# Substitutions in a nanobody against a DUF2007 domain-containing protein

The target is a DUF2007 domain-containing protein from a Candidatus Brocadiaceae bacterium.

Target sequence: MPQDEELVTVYETDMQGRVAVLKMALQNEGIPFLCDNEVLSGVLPIDGMAVVSFQVRPCDVERAGRVLDELGFA

Starting nanobody, numbered sequentially along the chain: QVQLQESGGGLVQAGGSLRLSCAASGYTLRNSVVGWYRQAPGKEREFVAAIDDYGETFYADSVKGRFTISRDNAKNTVYLQMNSLKPEDTAVYYCAAIESSGSDEIYWGQGTQVTVSS

Folding the sequences together gives this model.
């Protein structure tokens, strides 16, 4: 069901390898997603330690969860 | 032109071994995560294994301990060593690559058939 609701964060990681693996897995499943980098006030990432958030539509949360389980990330 | 070429597939008896190769042209795998996916007839394409640009590896539970992914950046190639093969490993195996940071573009190979007879 198409939704214009707020996106839901389903995973966060500071590991760049996991970011790339999850992008590949979500695209393989046809799940639209956004990646959002968060730079925390007062605790700045110095050398790429920024946390990456993966956000999906509410209707895709269950499918994304299954992908995370398959990868061993959940 | 980016191309990924899989090779090394074939017919093998259960318990046997195969080594798949994924060679890239027009694209440098050094800064990429490379993954292997497989698709059996009538099933969705599923994750098998991945290796990042630092050498960290990721495996699906169904292949852990039997399959080993590795990379040779000098040859611009990633390998999947498949040991203790089972009939349920029968599938077309696809190589995929994505830059390890900042990219949403995934390159896919055309696949190589692996058939494990009982």
């Amino acid at each position: 069901m198409p939704q214009d609701e707020e996106l839901v964060t389903v995973y966060e990681t500071d590991m760049q390898g996991r970011v790339a693996v999850l992008k590949m897995a979500l695209q393989n499943e046809g799940i639209p997603f956004l990646c959002d980098n968060e730079v925390l006030s007062g605790v700045l990432p110095i050398d790429g330690m920024a946390v990456v958030s993966f956000q999906v539509r509410p209707c895709d949360v269950e499918r994304a969860g299954r992908v995370l389980d398959e990868l061993g990330f959940a | 032109q980016v191309q990924l070429q899989e090779s090394g597939g074939g017919l093998v008896q259960a318990g046997g071994s195969l080594r798949l190769s994924c060679a890239a042209s027009g694209y440098t795998l050094r800064n990429s995560v490379v993954g292997w996916y497989r698709q059996a007839p009538g099933k969705e394409r599923e994750f098998v294994a991945a290796i990042d640009d630092y050498g960290e590896t990721f495996y699906a539970d169904s292949v852990k301990g039997r399959f080993t992914i590795s990379r040779d950046n000098a040859k611009n190639t990633v390998y999947l060593q498949m040991n203790s093969l089972k009939p349920e490993d029968t599938a077309v195996y696809y190589c995929a690559a994505i830059e390890s940071s900042g990219s949403d573009e995934i390159y896919w190979g055309q696949g190589t058939q692996v058939t494990v007879s009982s």

All structures and binding effects described here are model predictions, and none has been measured in an experiment.

Step 1. D52G removes the side chain of a CDR2 aspartate that rests against the target's G17. The variant ranks lower than the starting design, which remains the running best. G52 keeps no steady contact with the target. Because a glycine such as G17 leaves its backbone exposed, a short side chain can lie close against it, and losing that fit probably explains the drop. Glycine may also loosen the binder's loop.

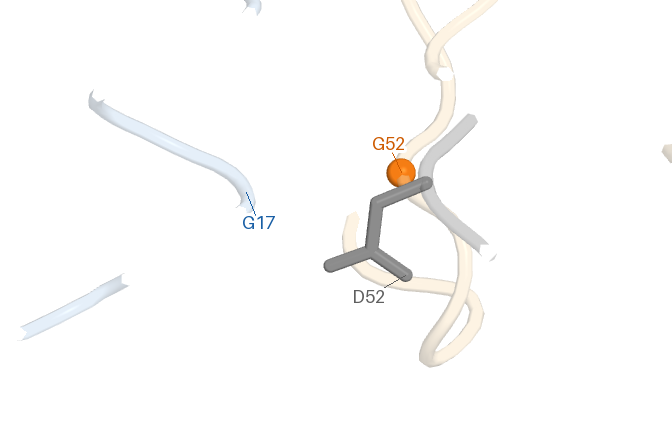
D52G is shown beside the target's G17, with the old side chain in gray, the new one in orange and target residues in blue. Here and below, any dashes link polar atoms that lie close in one sampled model; some don't hold up in repeat predictions, and the text doesn't count them.

Step 2. I98Y replaces a CDR3 isoleucine that sits against A20, K23 and M24 on a target helix. Predicted affinity falls, and the substitution is dropped. The model cannot place this variant on the target with confidence, so its contacts are unknown. Isoleucine suits a compact patch formed by alanine, methionine and the hydrocarbon stem of lysine, whereas a long, rigid aromatic ring may not fit there.

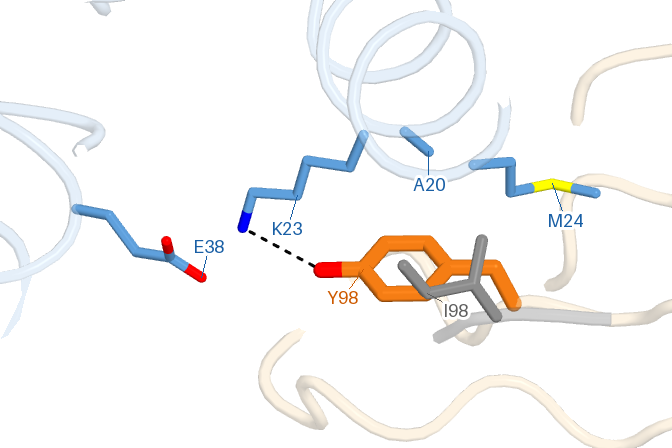
A close-up of I98Y includes target residues A20, K23, M24 and E38.

Step 3. G35V adds a branched side chain in CDR1, where the glycine only grazes the target's M24. By the model, the variant is far less likely to bind than the running best, and it is set aside. No reliable bound arrangement emerges. A faint contact need not mean spare room: the absence of a side chain here may be what lets M24 approach the binder.

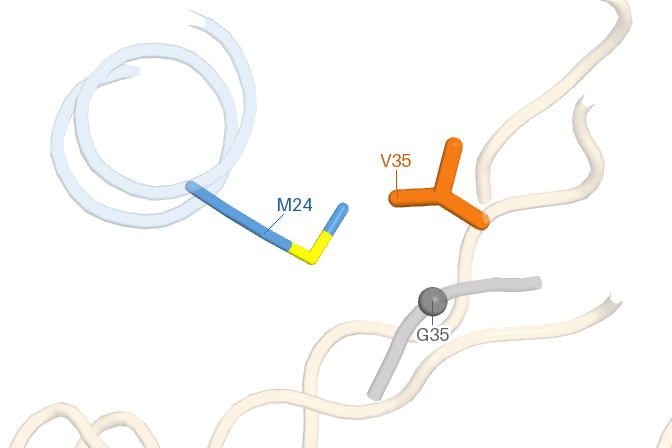
G35V is drawn with the target's M24.

Step 4. A96F puts an aromatic ring in place of a CDR3 alanine that lies against the target's M24. The substitution is predicted to impair binding severely and is not kept. The model finds no convincing way to dock the variant. Phenylalanine and methionine often pair well, but only when there is space, and the methyl group of alanine probably fills what is available.

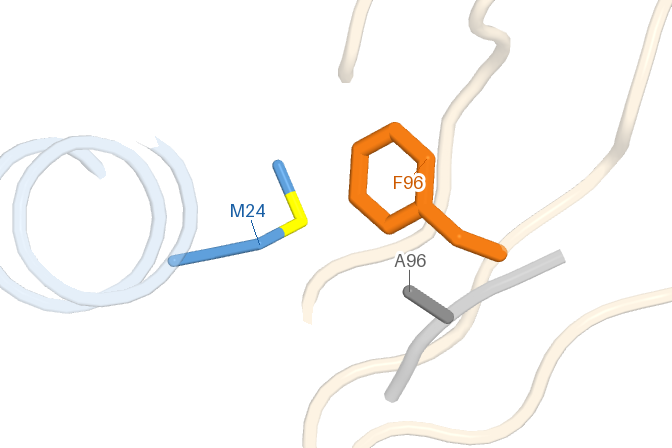
The view shows A96F and target residue M24.

Step 5. S101V changes a CDR3 serine that makes only glancing contact with the target's Q16. This design ranks higher and becomes the running best, so V101 is carried forward. The valine now sits firmly against Q16. Although glutamine has a polar tip, its stem is hydrocarbon, and valine's methyl groups can plausibly cover that surface better than a serine hydroxyl does.

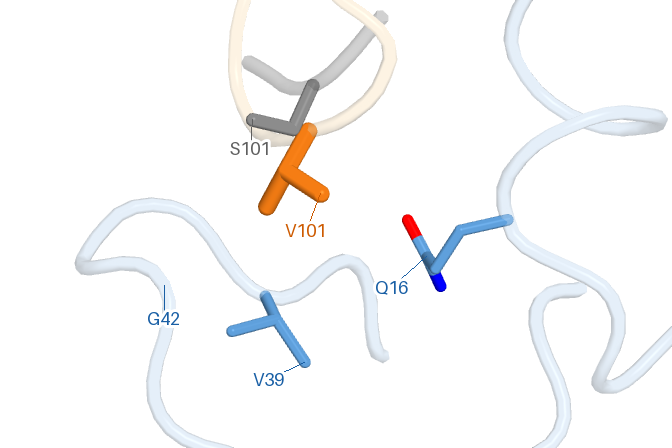
S101V appears with target residues Q16, V39 and G42.

Step 6. G35L places leucine at the CDR1 glycine that brushes the target's M24. The variant ranks far worse than the running best and is discarded. Its position on the target is uncertain. Leucine branches farther from the backbone than valine does, so the similar outcome suggests that the trouble is added volume, wherever the branch falls.

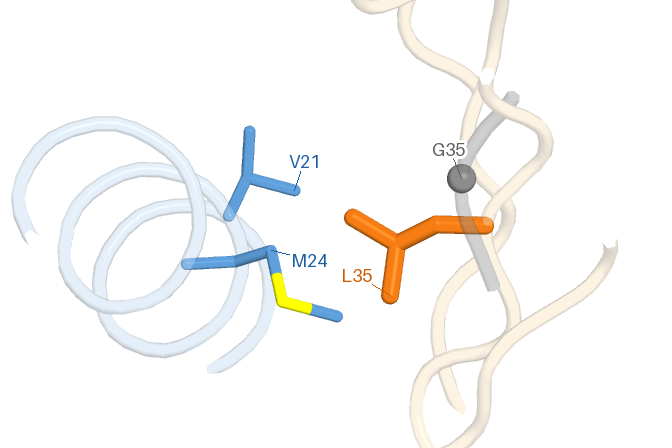
G35L is shown near the target's V21 and M24.

Step 7. G35K gives the same glycine, at the edge of the target's M24, a long, flexible, positively charged side chain. Predicted affinity falls sharply, leaving the running best unchanged. The model offers no trustworthy complex. Flexibility does not appear to relieve the crowding, and burying a charge beside a nonpolar methionine could carry a further cost.

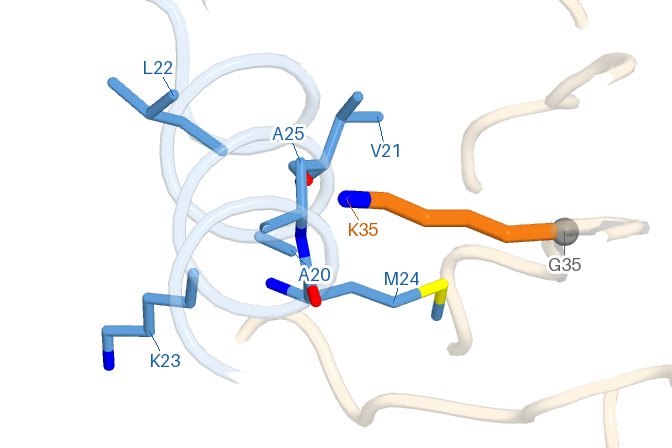
The G35K variant is laid onto the earlier design's pose, with target residues A20 through A25 drawn.

Step 8. V33P substitutes proline for a CDR1 valine that, in the running best, touches the target's G17, A20 and V21. The design ranks much lower and is not retained. P33 holds on to A20 alone. Elsewhere, the binder's A50 gains contact with V21, while its S103 loses a backbone hydrogen bond to the target's K23. Proline restricts the backbone and lacks an amide hydrogen, so it may both cover less of the helix and shift how the binder sits.

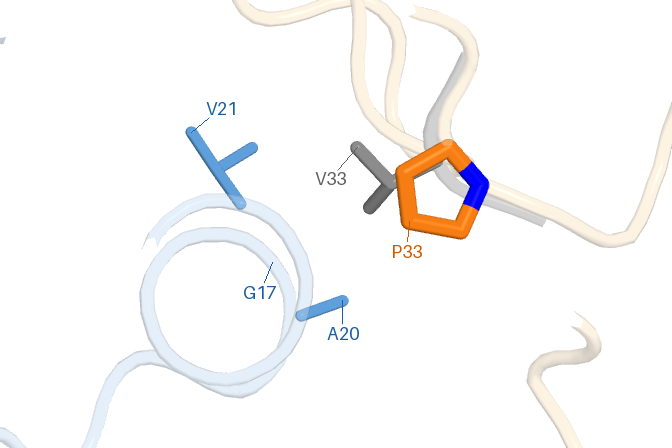
A close-up shows V33P with the target's G17, A20 and V21.

Step 9. A96Q introduces a longer, polar side chain at the CDR3 alanine touching the target's M24. The model makes this variant far less likely to bind, and A96 stays. No dependable binding geometry is found. Glutamine and phenylalanine differ greatly in polarity but are both bigger than alanine, which points to size as the shared problem.

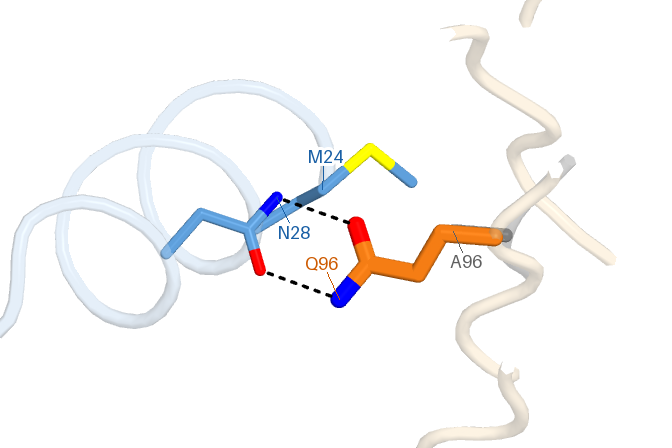
A96Q is drawn alongside target residues M24 and N28.

Step 10. I106V trims one carbon from a CDR3 isoleucine that contacts the target's M24 and Q27. The substitution is predicted to improve binding, and it joins S101V in the running best. V106 stays against M24 but no longer rests on Q27. The contacts alone do not explain the gain. One possibility is that the shorter side chain lets the loop settle more comfortably while preserving the nonpolar contact with methionine.

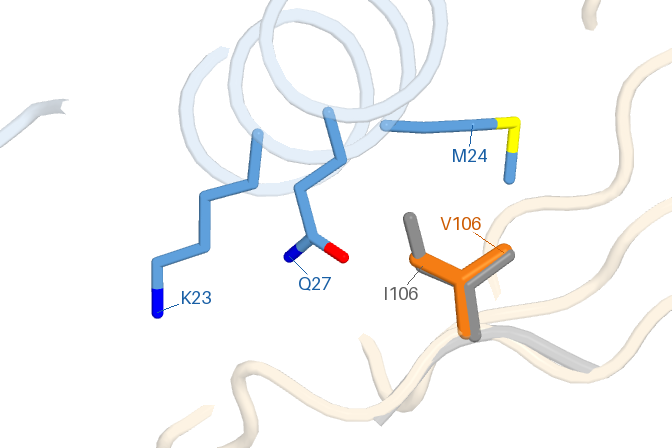
I106V is shown with the target's K23, M24 and Q27.

Step 11. A97I enlarges a CDR3 alanine that only just reaches the target's M24. Against the updated running best it ranks far worse, so the alanine is kept. The model cannot settle on a bound position. A bulky, branched residue at the base of CDR3 might disturb the loop or its neighbours A96 and I98, both of which meet M24.

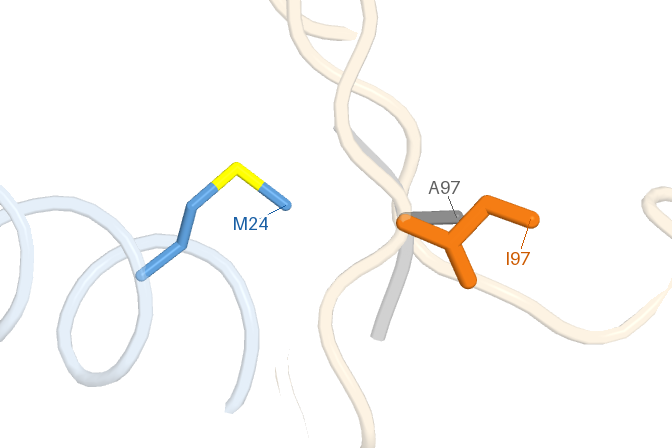
The A97I variant is overlaid on the earlier design's pose, next to the target's M24.

Step 12. A96I swaps the alanine lying against the target's M24 for a branched aliphatic residue. Predicted affinity drops steeply, and the variant goes no further. Its docking is too uncertain to interpret. Aromatic, polar and aliphatic replacements have now all fared badly here, strengthening the inference that the space beside M24 suits only a very small side chain.

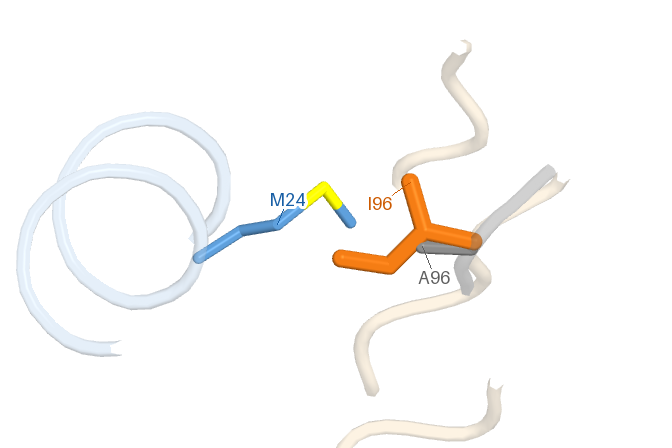
A96I, laid onto the earlier design's pose, is shown with target residue M24.

Step 13. V106F exchanges the CDR3 valine that contacts the target's M24 for phenylalanine. This design ranks far lower, and V106 remains in the running best. The model gives no credible placement for it. With valine ahead of isoleucine and phenylalanine well behind, the position seems to prefer a compact nonpolar group, probably because a ring crowds the helix.

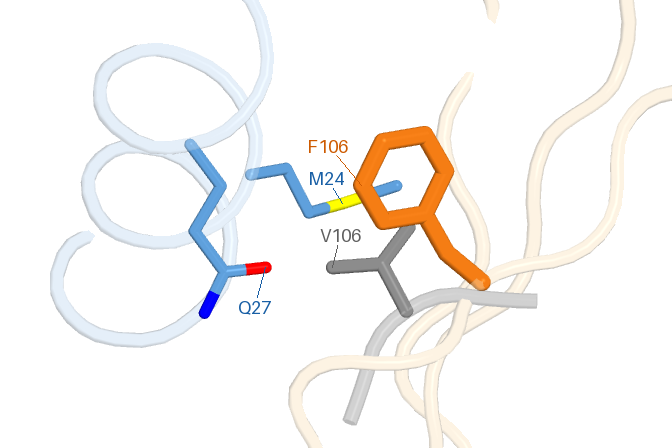
The view shows V106F with the target's M24 and Q27.

Step 14. D104N neutralizes a CDR3 aspartate that forms a salt bridge with the target's K23 and a backbone hydrogen bond with Q27. The variant ranks about the same, so the running best keeps D104. N104 lies against K23, hydrogen-bonds to it and preserves the backbone bond to Q27. Separately, the binder's E46 comes near the target's E70, pairing like charges. The neutral contacts may make up for the lost salt bridge, suggesting that a negative charge is not essential here.

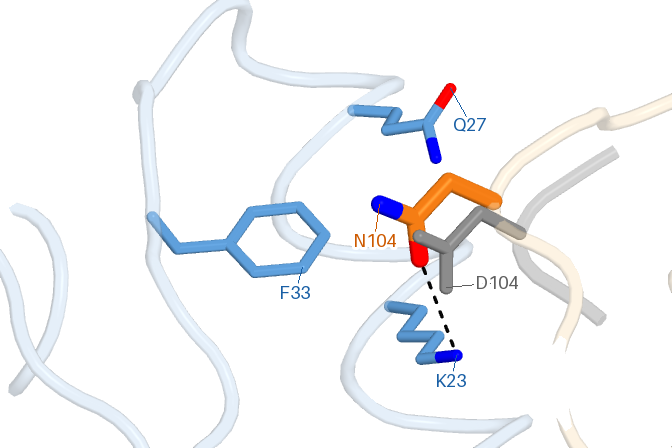
D104N appears with target residues K23, Q27 and F33.

Step 15. S100F puts a large nonpolar ring at a CDR3 serine that lightly brushes the target's Q16 and A20. The variant is less likely to bind, by the model, and is not carried forward. F100 still makes only marginal contact with those same residues. The ring seems to add bulk without finding a surface to bury itself against.

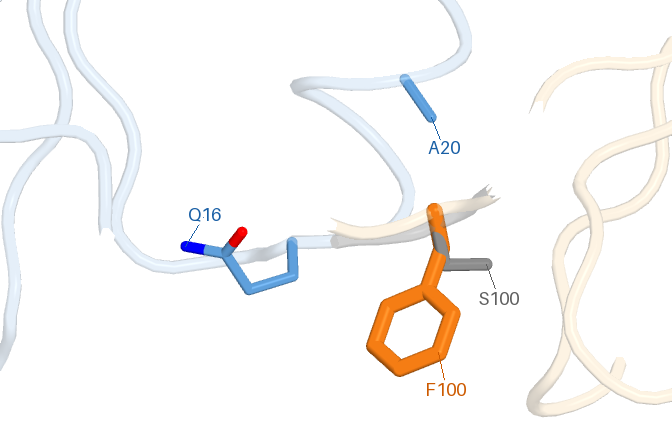
S100F is drawn beside the target's Q16 and A20.

Step 16. S100Y tries tyrosine at that serine, which skims the target's Q16 and A20. Predicted affinity falls, and S100 is retained. Y100 does make firm contact with Q16, so the contacts do not account for the decline. Both aromatic residues may hinder the loop conformation that serine allows, and an added contact does not by itself make a better design.

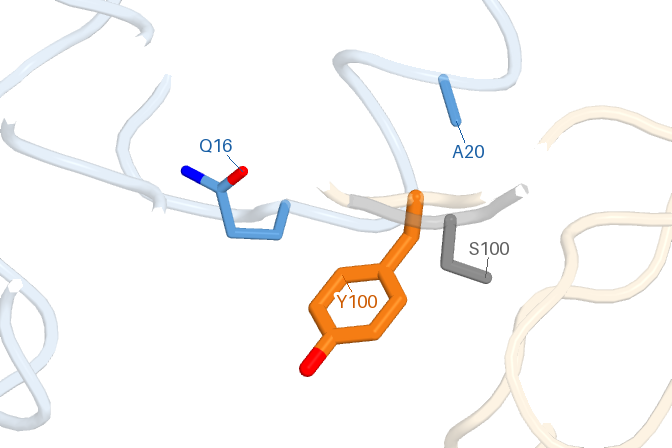
A close-up of S100Y includes target residues Q16 and A20.

Step 17. D52F replaces the CDR2 aspartate resting on the target's G17 with phenylalanine. The change is predicted to impair binding greatly and is discarded. The model cannot say with confidence where the variant sits. Read together with D52G, this suggests a narrow size preference, with glycine too small to reach G17 and phenylalanine too large to fit. Both also remove the charge, so its contribution remains unresolved.

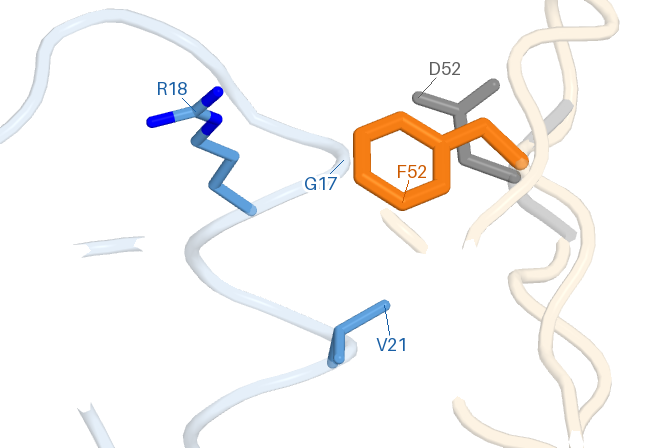
D52F is shown with the target's G17, R18 and V21.

Step 18. G35M installs an unbranched, nonpolar side chain at the CDR1 glycine bordering the target's M24. It ranks far worse, and the running best stands. Again there is no reliable model of the complex. Methionine adapts readily to irregular cavities, so its poor showing alongside valine, leucine and lysine suggests that there is very little room to fill.

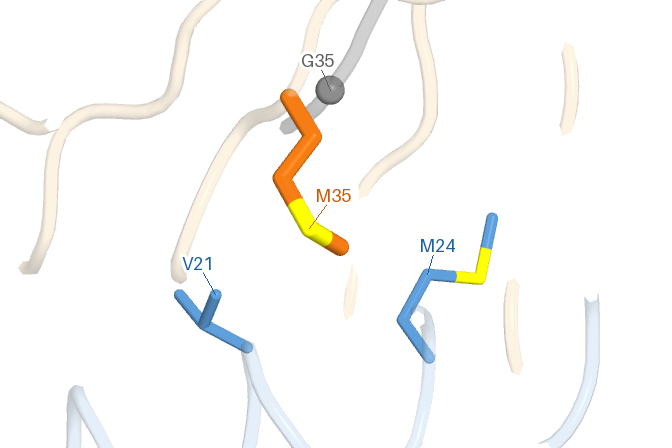
G35M is drawn with target residues V21 and M24.

The best design overall is S101V+I106V. It ranks far higher than the starting nanobody, and the model is moderately confident in its interface.

Final sequence: QVQLQESGGGLVQAGGSLRLSCAASGYTLRNSVVGWYRQAPGKEREFVAAIDDYGETFYADSVKGRFTISRDNAKNTVYLQMNSLKPEDTAVYYCAAIESVGSDEVYWGQGTQVTVSS

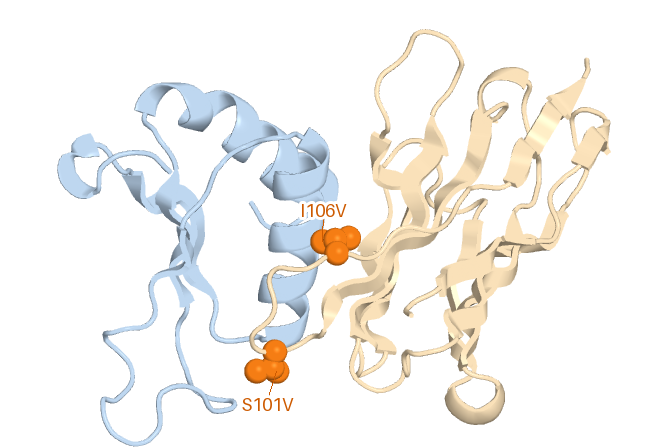
The whole final complex is shown with the target in pale blue, the binder in pale orange and the side chains that differ from the start as orange spheres.

The predictions favor a binder that fits closely along the target helix running from Q16 to N28, with M24 at the centre. Around that methionine, they favor glycine at binder position 35, alanine at 96 and 97, isoleucine at 98 and a compact valine at 106. Toward the start of the helix, they favor V33 against the target's G17, A20 and V21, the short D52 against G17, and V101 against Q16. At binder position 104, either aspartate or asparagine serves as a polar partner for the target's K23 and Q27.

Other modelled contacts complete the interface, though no substitution tests them. The binder's Y37 meets M24 and N28, W108 rests on N28, and R45 hydrogen-bonds to N28. Its F47 lies against E70 and L71, F58 covers R18, V21 and F73, and E56 forms a salt bridge with R18. The backbone of S103 hydrogen-bonds to K23, while the binder's E44 remains near the like-charged E29 of the target.

The predictions argue against added bulk around M24, aromatic rings at binder positions 52, 96, 98, 100 and 106, proline at 33 and glycine at 52. What they favor is modest adjustment of the fit, using small nonpolar side chains that leave the helix room to sit close.